Redesigning a nanobody against a KEOPS complex subunit, step by step

The target is a subunit of the KEOPS complex from the archaeon Thermoplasmatales archaeon SG8-52-4, and the sequence used here may be only one domain of it. KEOPS helps make a conserved modification on transfer RNA.

Target sequence: MKSFQNRWGEIMDFKCDIIIEFDTDEKVKNVKKSIEVDNFDFVTLKVIGKKLEAHIKAKSISSLLHTLDDYLACISIASNIVD

The binder is a nanobody, a single antibody domain that usually grips its target with three loops, CDR1, CDR2 and CDR3. Residues in both chains are numbered sequentially from the first one shown.

Starting nanobody: QVQLQESGGGLVQAGGSLRLSCAASGRTDSIISIGWFRQAPGKEREFVAAVYWLTGRTYNADSVKGRFTISRDNAKNTVSLQMNSLKPEDTAVYYCAARAFGGGRGRRYSYWGQGTQVTVSS

This is the structural model for those sequences.
């Protein structure tokens, strides 16, 4: 827990966990494999069954939004290409 | 893979407006985002604005917020940068750049146009 007194512009770590469930285990594995080659900074990926978990860290809400846009764009493209 | 061509640069007076276009061709179905960068003489190339293909969400550098607007047109293969309230400090070569899925080697913007000159006179 950080100090709150008279602090403007202090950078805090922001975390976002997003889970996307696919129709099959095979689909999840293929999607993860296809997107991980792009080496997403600040994103950690984990497969659990049919679920792809993304654990995202950012220094600001604006940075988090950028990372989410990038990640979700890649997921969308990968989901349309892989079986 | 992705080819980019800028157009619309030129000479304009301070306070004026200019609209740049970036036409994308090739494997455009793999585009993640298209952005504009600029480089003034003797300076490092800097980010100006970007649009994400899927969501249409846009991001602007602080130095151009409120003055520059990036958008996609109806063709989805062309991105525009509307530049209003131009200042001499905006003088630079403006580059269109793309991030594309499937060809990435860890680079954020791998495909670049040749640039278009924007000159803002006082």

The site lies mostly on helical parts of the target. It has an acidic patch, D69 and D70, with L65 and H66 close by in sequence, and a greasier stretch of C74, I77, A78 and I81. A nearby loop adds S34 and I35. In the starting nanobody, CDR2 residues R57 and Y59 engaged D69, CDR3 residue R99 paired with D70, and CDR3 residue F101 lay on the greasy stretch. All of these structures, and every verdict below, come from computation; no experiment stands behind them. Each step altered the parent sequence, meaning the best design so far, and a variant replaced the parent only if it was predicted to be better.

The first step made two edits in CDR1, S30→T and I31→L. Together they were predicted to be harmless, with no real change, and the parent sequence stayed. Both old residues only grazed the target's I77, and so did both new ones. The likely reason is that each swap was conservative in size and character.

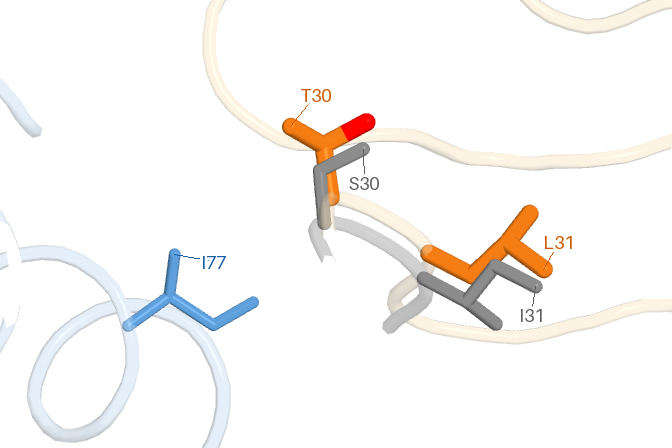
S30→T and I31→L near target residue I77, with old side chains in gray, new ones in orange and the target's residues in blue. The close-ups each come from a single predicted structure, whose polar contacts are dashed; the text goes by what most predictions agree on, which may be fewer bonds.

The next step paired T55→G in CDR2 with F101→H in CDR3. The variant was less likely to bind, by the model, so the parent sequence stayed. F101 had covered S34, I35, C74, I77, A78 and I81, while T55 had made only slight contact with D69. No reliable placement was predicted for either new residue. Histidine is more polar than phenylalanine, which may suit that greasy surface poorly, but the pair cannot be separated.

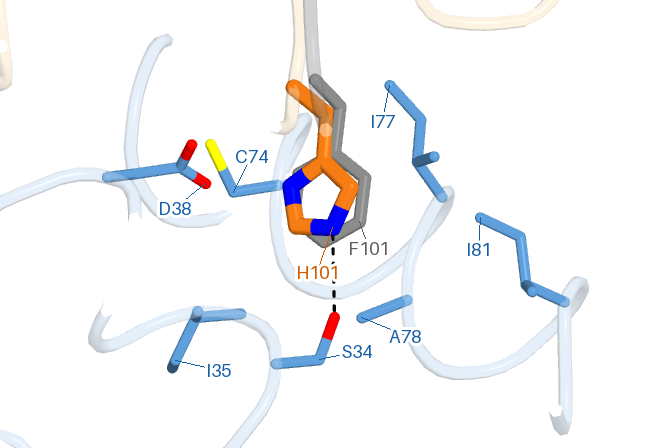
F101→H beside target residues S34, I35, D38, C74, I77, A78 and I81.

F101→V then came by itself. It was predicted to destabilize the complex, and the parent sequence was kept. Valine is greasy too, yet the model could not place it dependably against the surface F101 had covered. A plausible reason is size: valine is much smaller than phenylalanine and has no aromatic ring.

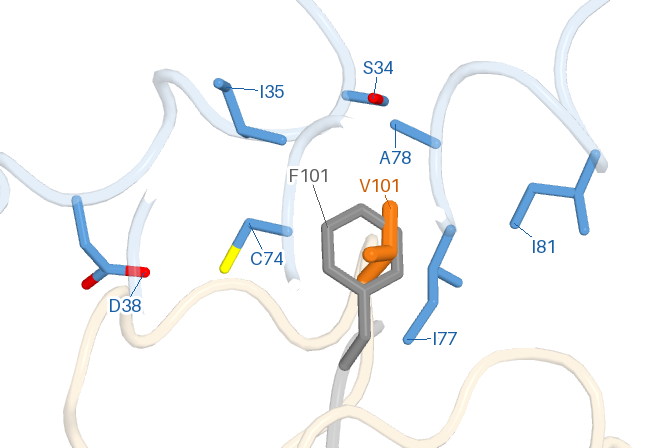
F101→V beside target residues S34, I35, D38, C74, I77, A78 and I81.

Y52→N in CDR2 and R107→L in CDR3 were made together. This variant scored above the parent sequence and took its place. Y52 had lain against D69 and D70; N52 still touched D69, and its side chain also hydrogen-bonded to D70 and to the backbone of D69. R107 had no steady contact, whereas L107 packed against V37, D70, Y71 and C74 and formed a backbone-to-backbone hydrogen bond with E36. The binder also shifted, bringing S33 into a hydrogen bond with D70. The new polar and greasy contacts may both have helped, but the shares are unknown.

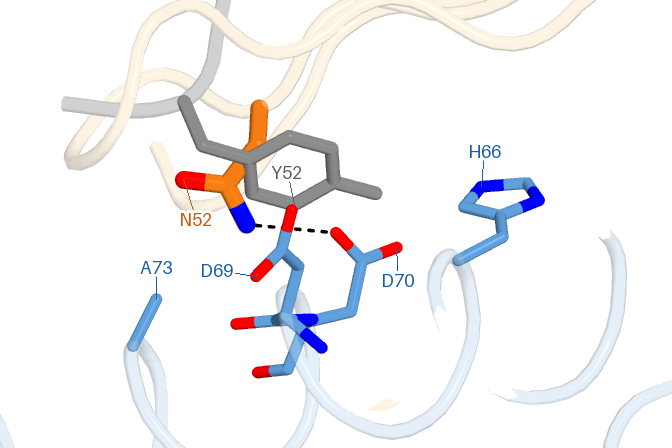
Y52→N beside target residues H66, D69, D70 and A73.

On this new parent, S30→R in CDR1 was combined with Y109→E in CDR3. The pair was predicted to be harmful, and the parent sequence stayed. R30 gained contact with I81, but E109 had no steady contact where Y109 had lightly touched F40, H66 and D70. S33 lost its hydrogen bond to D70, and L107 let go of Y71 and C74. A negative charge near D70 may have been unwelcome, though the step does not isolate it.

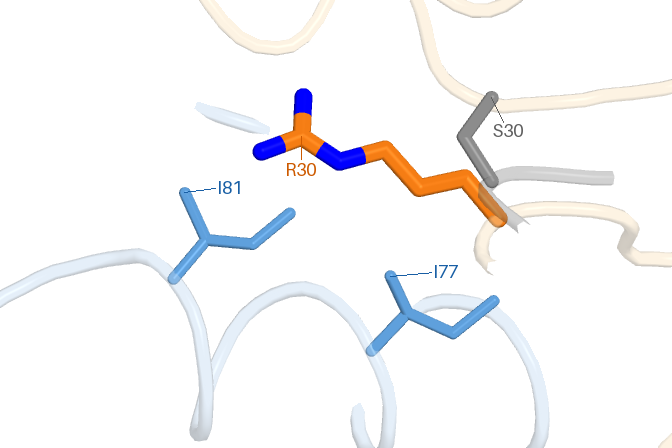
S30→R beside target residues I77 and I81.

S33→R, in CDR1, was tried alone. The model expected a much less stable complex, so the parent sequence remained. S33 had hydrogen-bonded to D70, and R33 could not be placed with confidence. Arginine's charge should suit an aspartate, so its far greater bulk is the likelier problem.

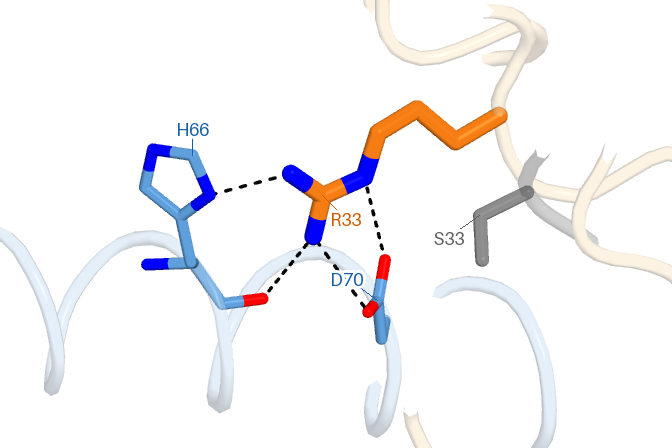
S33→R beside target residues H66 and D70.

R57→K, in CDR2, kept the positive charge. Even so, it scored below the parent sequence, which was retained. R57 had formed a salt bridge with D69, while K57 only brushed that residue. New contacts from R99 to D70 and from L107 to V43 did not make up the difference. The lost salt bridge is the simplest explanation, and it suggests that charge alone is not enough here.

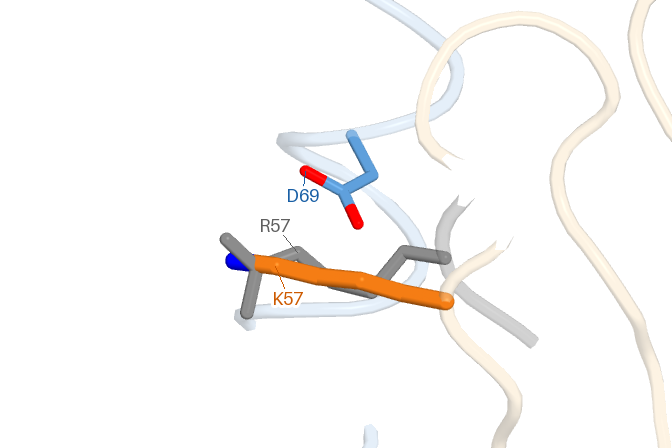
R57→K beside target residue D69.

I32→N in CDR1 and R57→M in CDR2 were made together. The result was predicted to be strongly destabilizing, and the parent sequence stayed. I32 had rested against D70 and C74, and R57 had held its salt bridge with D69; neither replacement was reliably placed. Methionine carries no charge to pair with D69, and asparagine is less greasy than isoleucine, so either edit could have contributed.

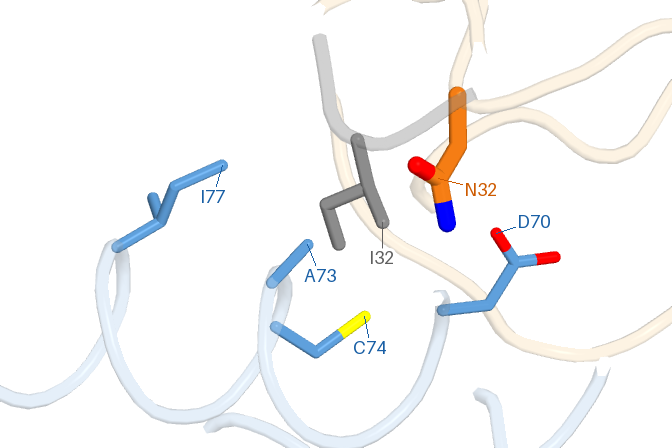
I32→N beside target residues D70, A73, C74 and I77.

N52→I, in CDR2, was a single edit. By the model it was less likely to bind, and the parent sequence was kept. N52's side chain had hydrogen-bonded to D70 and to the backbone of D69. The model gave no dependable position for I52, whose side chain cannot form hydrogen bonds, and that probably explains the loss.

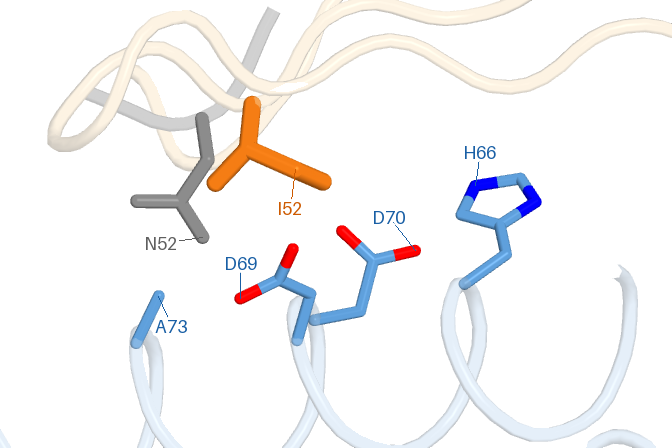
N52→I beside target residues H66, D69, D70 and A73.

G106→P, in CDR3, was also made alone. It was predicted to stabilize the complex by a large margin and became the parent sequence. G106 had only skimmed I35 and E36, whereas P106 packed against I35 and C74. Its neighbor R105 also gained a salt bridge with D38. Proline offers a greasy surface that glycine lacks, which probably accounts for part of the gain.

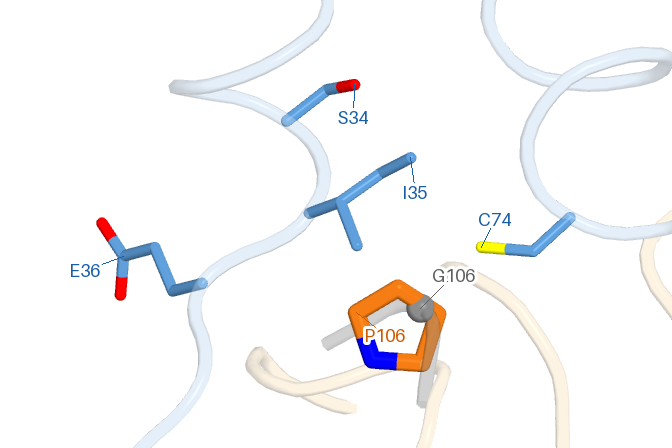
G106→P beside target residues S34, I35, E36 and C74.

Y59→G in CDR2 and F101→T in CDR3 followed as a pair. They were predicted to be very harmful, so the parent sequence stayed. Y59 had packed against L65, H66 and D69 and hydrogen-bonded to D69, while F101 had covered S34, C74, I77 and A78. Neither new residue had a trustworthy placement. Both edits replaced a large aromatic side chain with a small one or none, but the damage cannot be divided between them.

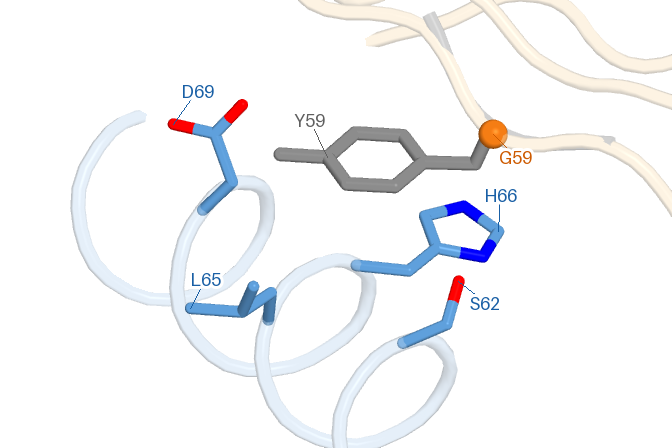
Y59→G, laid onto the earlier design's pose, beside target residues S62, L65, H66 and D69.

P106→V and L107→F changed two neighbors in CDR3. The variant scored far below the parent sequence, which was retained. V106 kept the contacts of P106 with I35 and C74. F107 stayed on Y71 and reached V37 and D70, but gave up I35 and C74, and Y109 lost a hydrogen bond to H66. These modest changes do not clearly explain so large a fall.

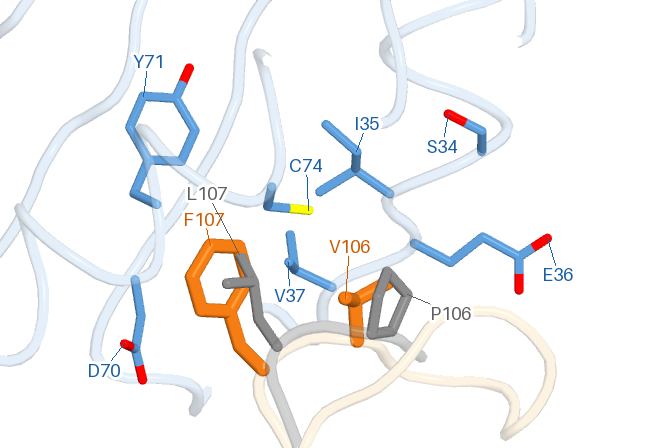
P106→V and L107→F beside target residues S34, I35, E36, V37, D70, Y71 and C74.

N52→Y in CDR2 was joined with F101→Y in CDR3. The pair was predicted to destabilize the complex severely, and the parent sequence stayed. N52 had supplied hydrogen bonds at D69 and D70, and F101 had packed against S34, C74, I77 and A78. Neither tyrosine was placed with confidence, so the contacts cannot show which edit did the harm.

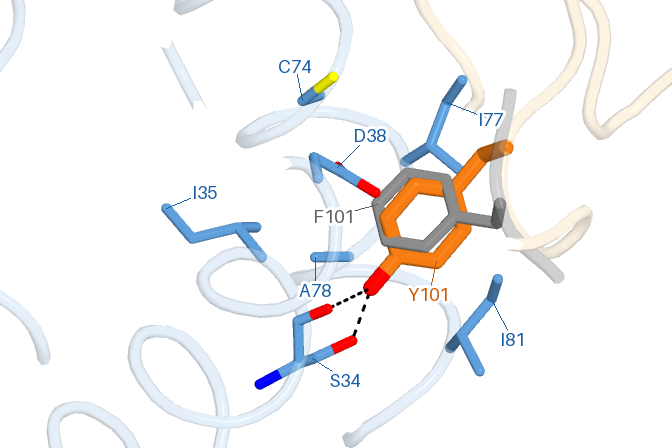
F101→Y beside target residues S34, I35, D38, C74, I77, A78 and I81.

The next step combined S30→L in CDR1 with F101→Y in CDR3. This variant was more likely to bind, by the model, and became the parent sequence. L30 lightly touched I77 and I81, where S30 had no steady contact. Y101 stayed against S34, I77 and A78, reached I81 and hydrogen-bonded to S34, although it and L107 both gave up C74. Tyrosine keeps an aromatic ring while adding a polar group, which may have helped. Since F101→Y was also in the previous step, N52→Y becomes the likelier culprit there, though this is not proven.

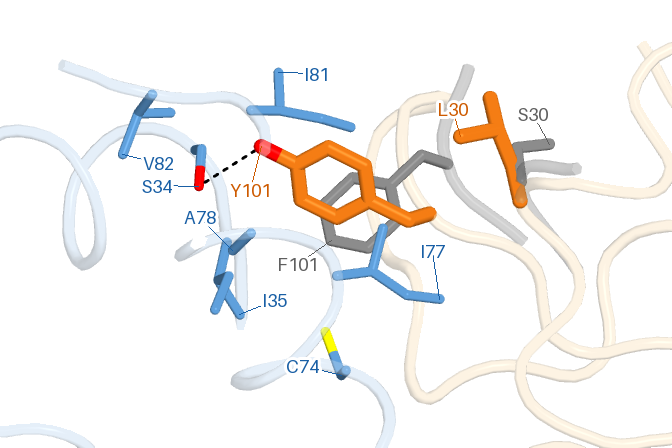
S30→L and F101→Y beside target residues S34, I35, C74, I77, A78, I81 and V82.

S33→R in CDR1 was tried again, now with R105→Y in CDR3. Together they were predicted to be highly destabilizing, and the parent sequence was kept. This time R33 did form a salt bridge with D70 and packed against H66, while Y105 only skimmed V37, D38 and D41 in place of R105's salt bridge with D38. Elsewhere F47 lost H66, T55 lost its hydrogen bond to D69, and Y59 lost its packing there. Fitting in the large arginine may have disturbed these neighbors.

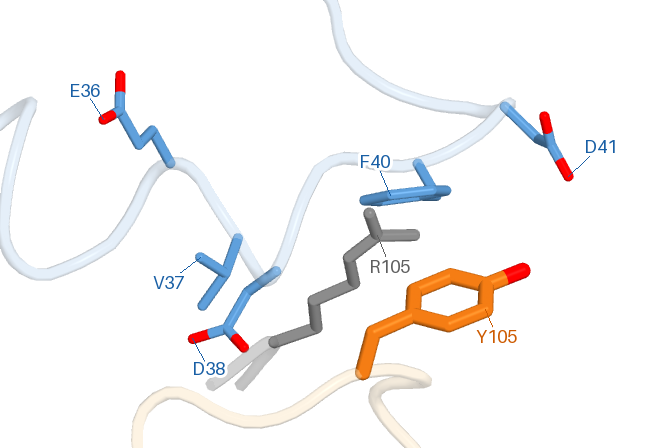
R105→Y beside target residues E36, V37, D38, F40 and D41.

A50→L, in CDR2, came alone. It was predicted to be harmful, leaving the parent sequence in place. A50 had barely met H66; L50 packed against it, but F47 lost its packing on H66 and Y109 its hydrogen bond there. The bulkier leucine probably crowded out contacts that were already working.

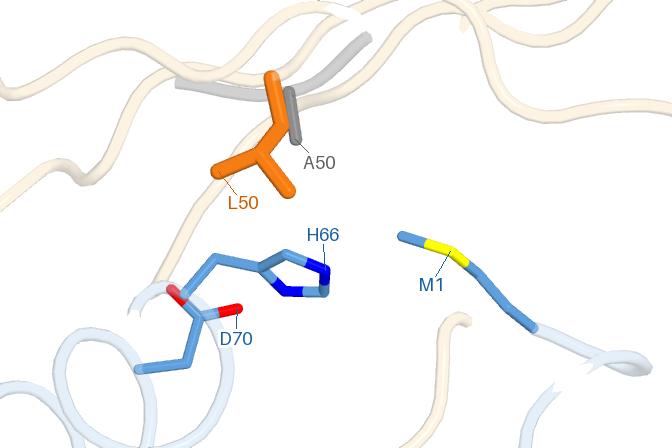
A50→L beside target residues M1, H66 and D70.

N52→V and Y59→N, both in CDR2, were made together. The model put this variant far below the parent sequence, which stayed. N52 had hydrogen-bonded at D69 and D70, and Y59 had packed against L65, H66 and D69 while hydrogen-bonding to D69. Neither replacement was confidently placed. Valine's side chain cannot hydrogen-bond and asparagine has no aromatic ring, so both edits are suspects.

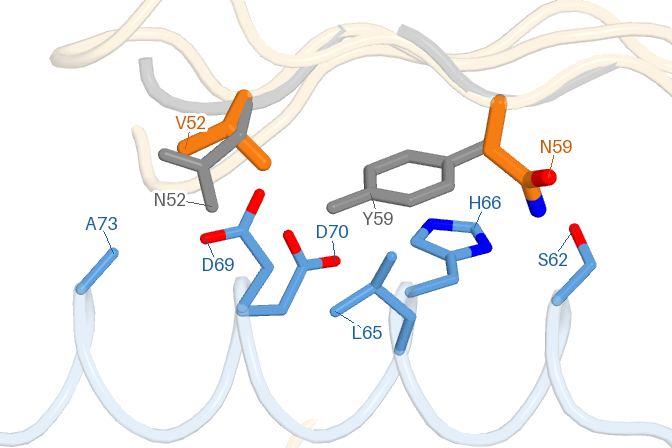
N52→V and Y59→N, laid onto the earlier design's pose, beside target residues S62, L65, H66, D69, D70 and A73.

R105→Y, in CDR3, was then made by itself. It was predicted to be harmless, scoring level with the parent sequence, which was kept. R105 had touched E36 and paired with D38; Y105 gave up the salt bridge but packed against E36, V37 and D38. The broader packing may have offset the lost charge pair. The result also suggests that S33→R caused most of the harm when the two were combined.

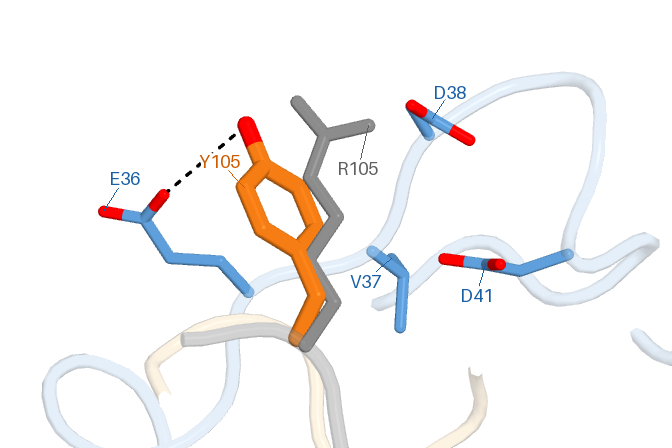
R105→Y beside target residues E36, V37, D38 and D41.

R99→L, in CDR3, was a single edit. It was predicted to be severely harmful, so the parent sequence stayed. R99 had packed against D70 and formed a salt bridge with it; L99 kept only the packing. S33 also lost its hydrogen bond to D70, and Y109 its bond to H66. Losing a positive charge beside an aspartate is the likeliest reason.

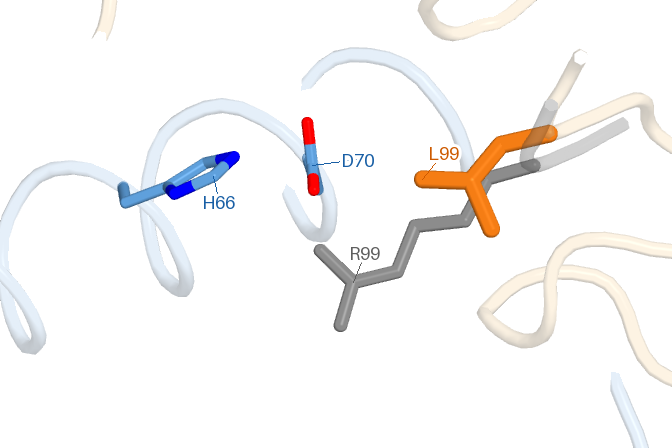
R99→L beside target residues H66 and D70.

The overall best is therefore the variant from the step that joined S30→L and F101→Y. It also carries Y52→N, R107→L and G106→P, and it is predicted to be far better than the starting nanobody.

Final nanobody: QVQLQESGGGLVQAGGSLRLSCAASGRTDLIISIGWFRQAPGKEREFVAAVNWLTGRTYNADSVKGRFTISRDNAKNTVSLQMNSLKPEDTAVYYCAARAYGGGRPLRYSYWGQGTQVTVSS

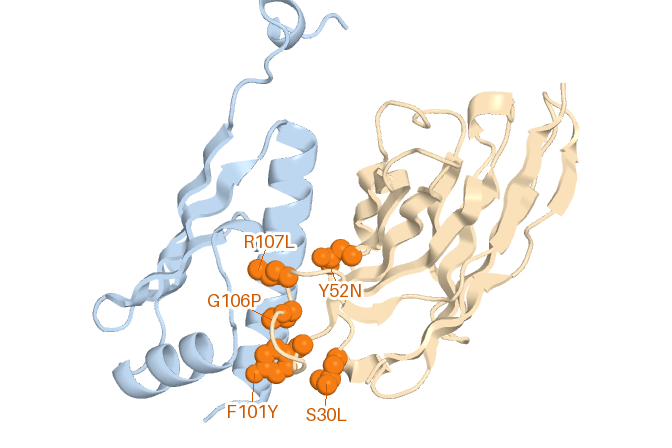
The whole final complex, with the target in pale blue, the binder in pale orange and the side chains that differ from the start shown as orange spheres.

What does this target want from a binder? The predictions favor meeting its acidic patch with precise polar contacts. Arginine at 99 pairs with D70 and arginine at 57 with D69; lysine at 57 was a poorer substitute, and leucine at 99 was much worse. At 52, asparagine is favored for its hydrogen bonds to D69 and D70, and isoleucine there scored lower. Serine at 33 should stay small, since arginine failed both times, even when it reached D70. Alanine at 50 should stay small too.

The greasy stretch calls for a large aromatic side chain at 101. Valine alone did worse, histidine and threonine did worse in pairs, and tyrosine is in the best design, though never tested alone. Proline at 106, over I35 and C74, has the clearest support of any gain. Leucine at 107 looks useful, but it arrived with another edit. Keeping tyrosine at 59 and isoleucine at 32 is sensible, although their replacements were tested only in pairs. Position 105 is more tolerant, accepting arginine or tyrosine.

What the predictions advise against is removing positive charge beside D69 or D70, trimming the aromatic at 101, and adding bulk at 33 or 50. A new contact is no guarantee of a gain if it costs the neighbors theirs.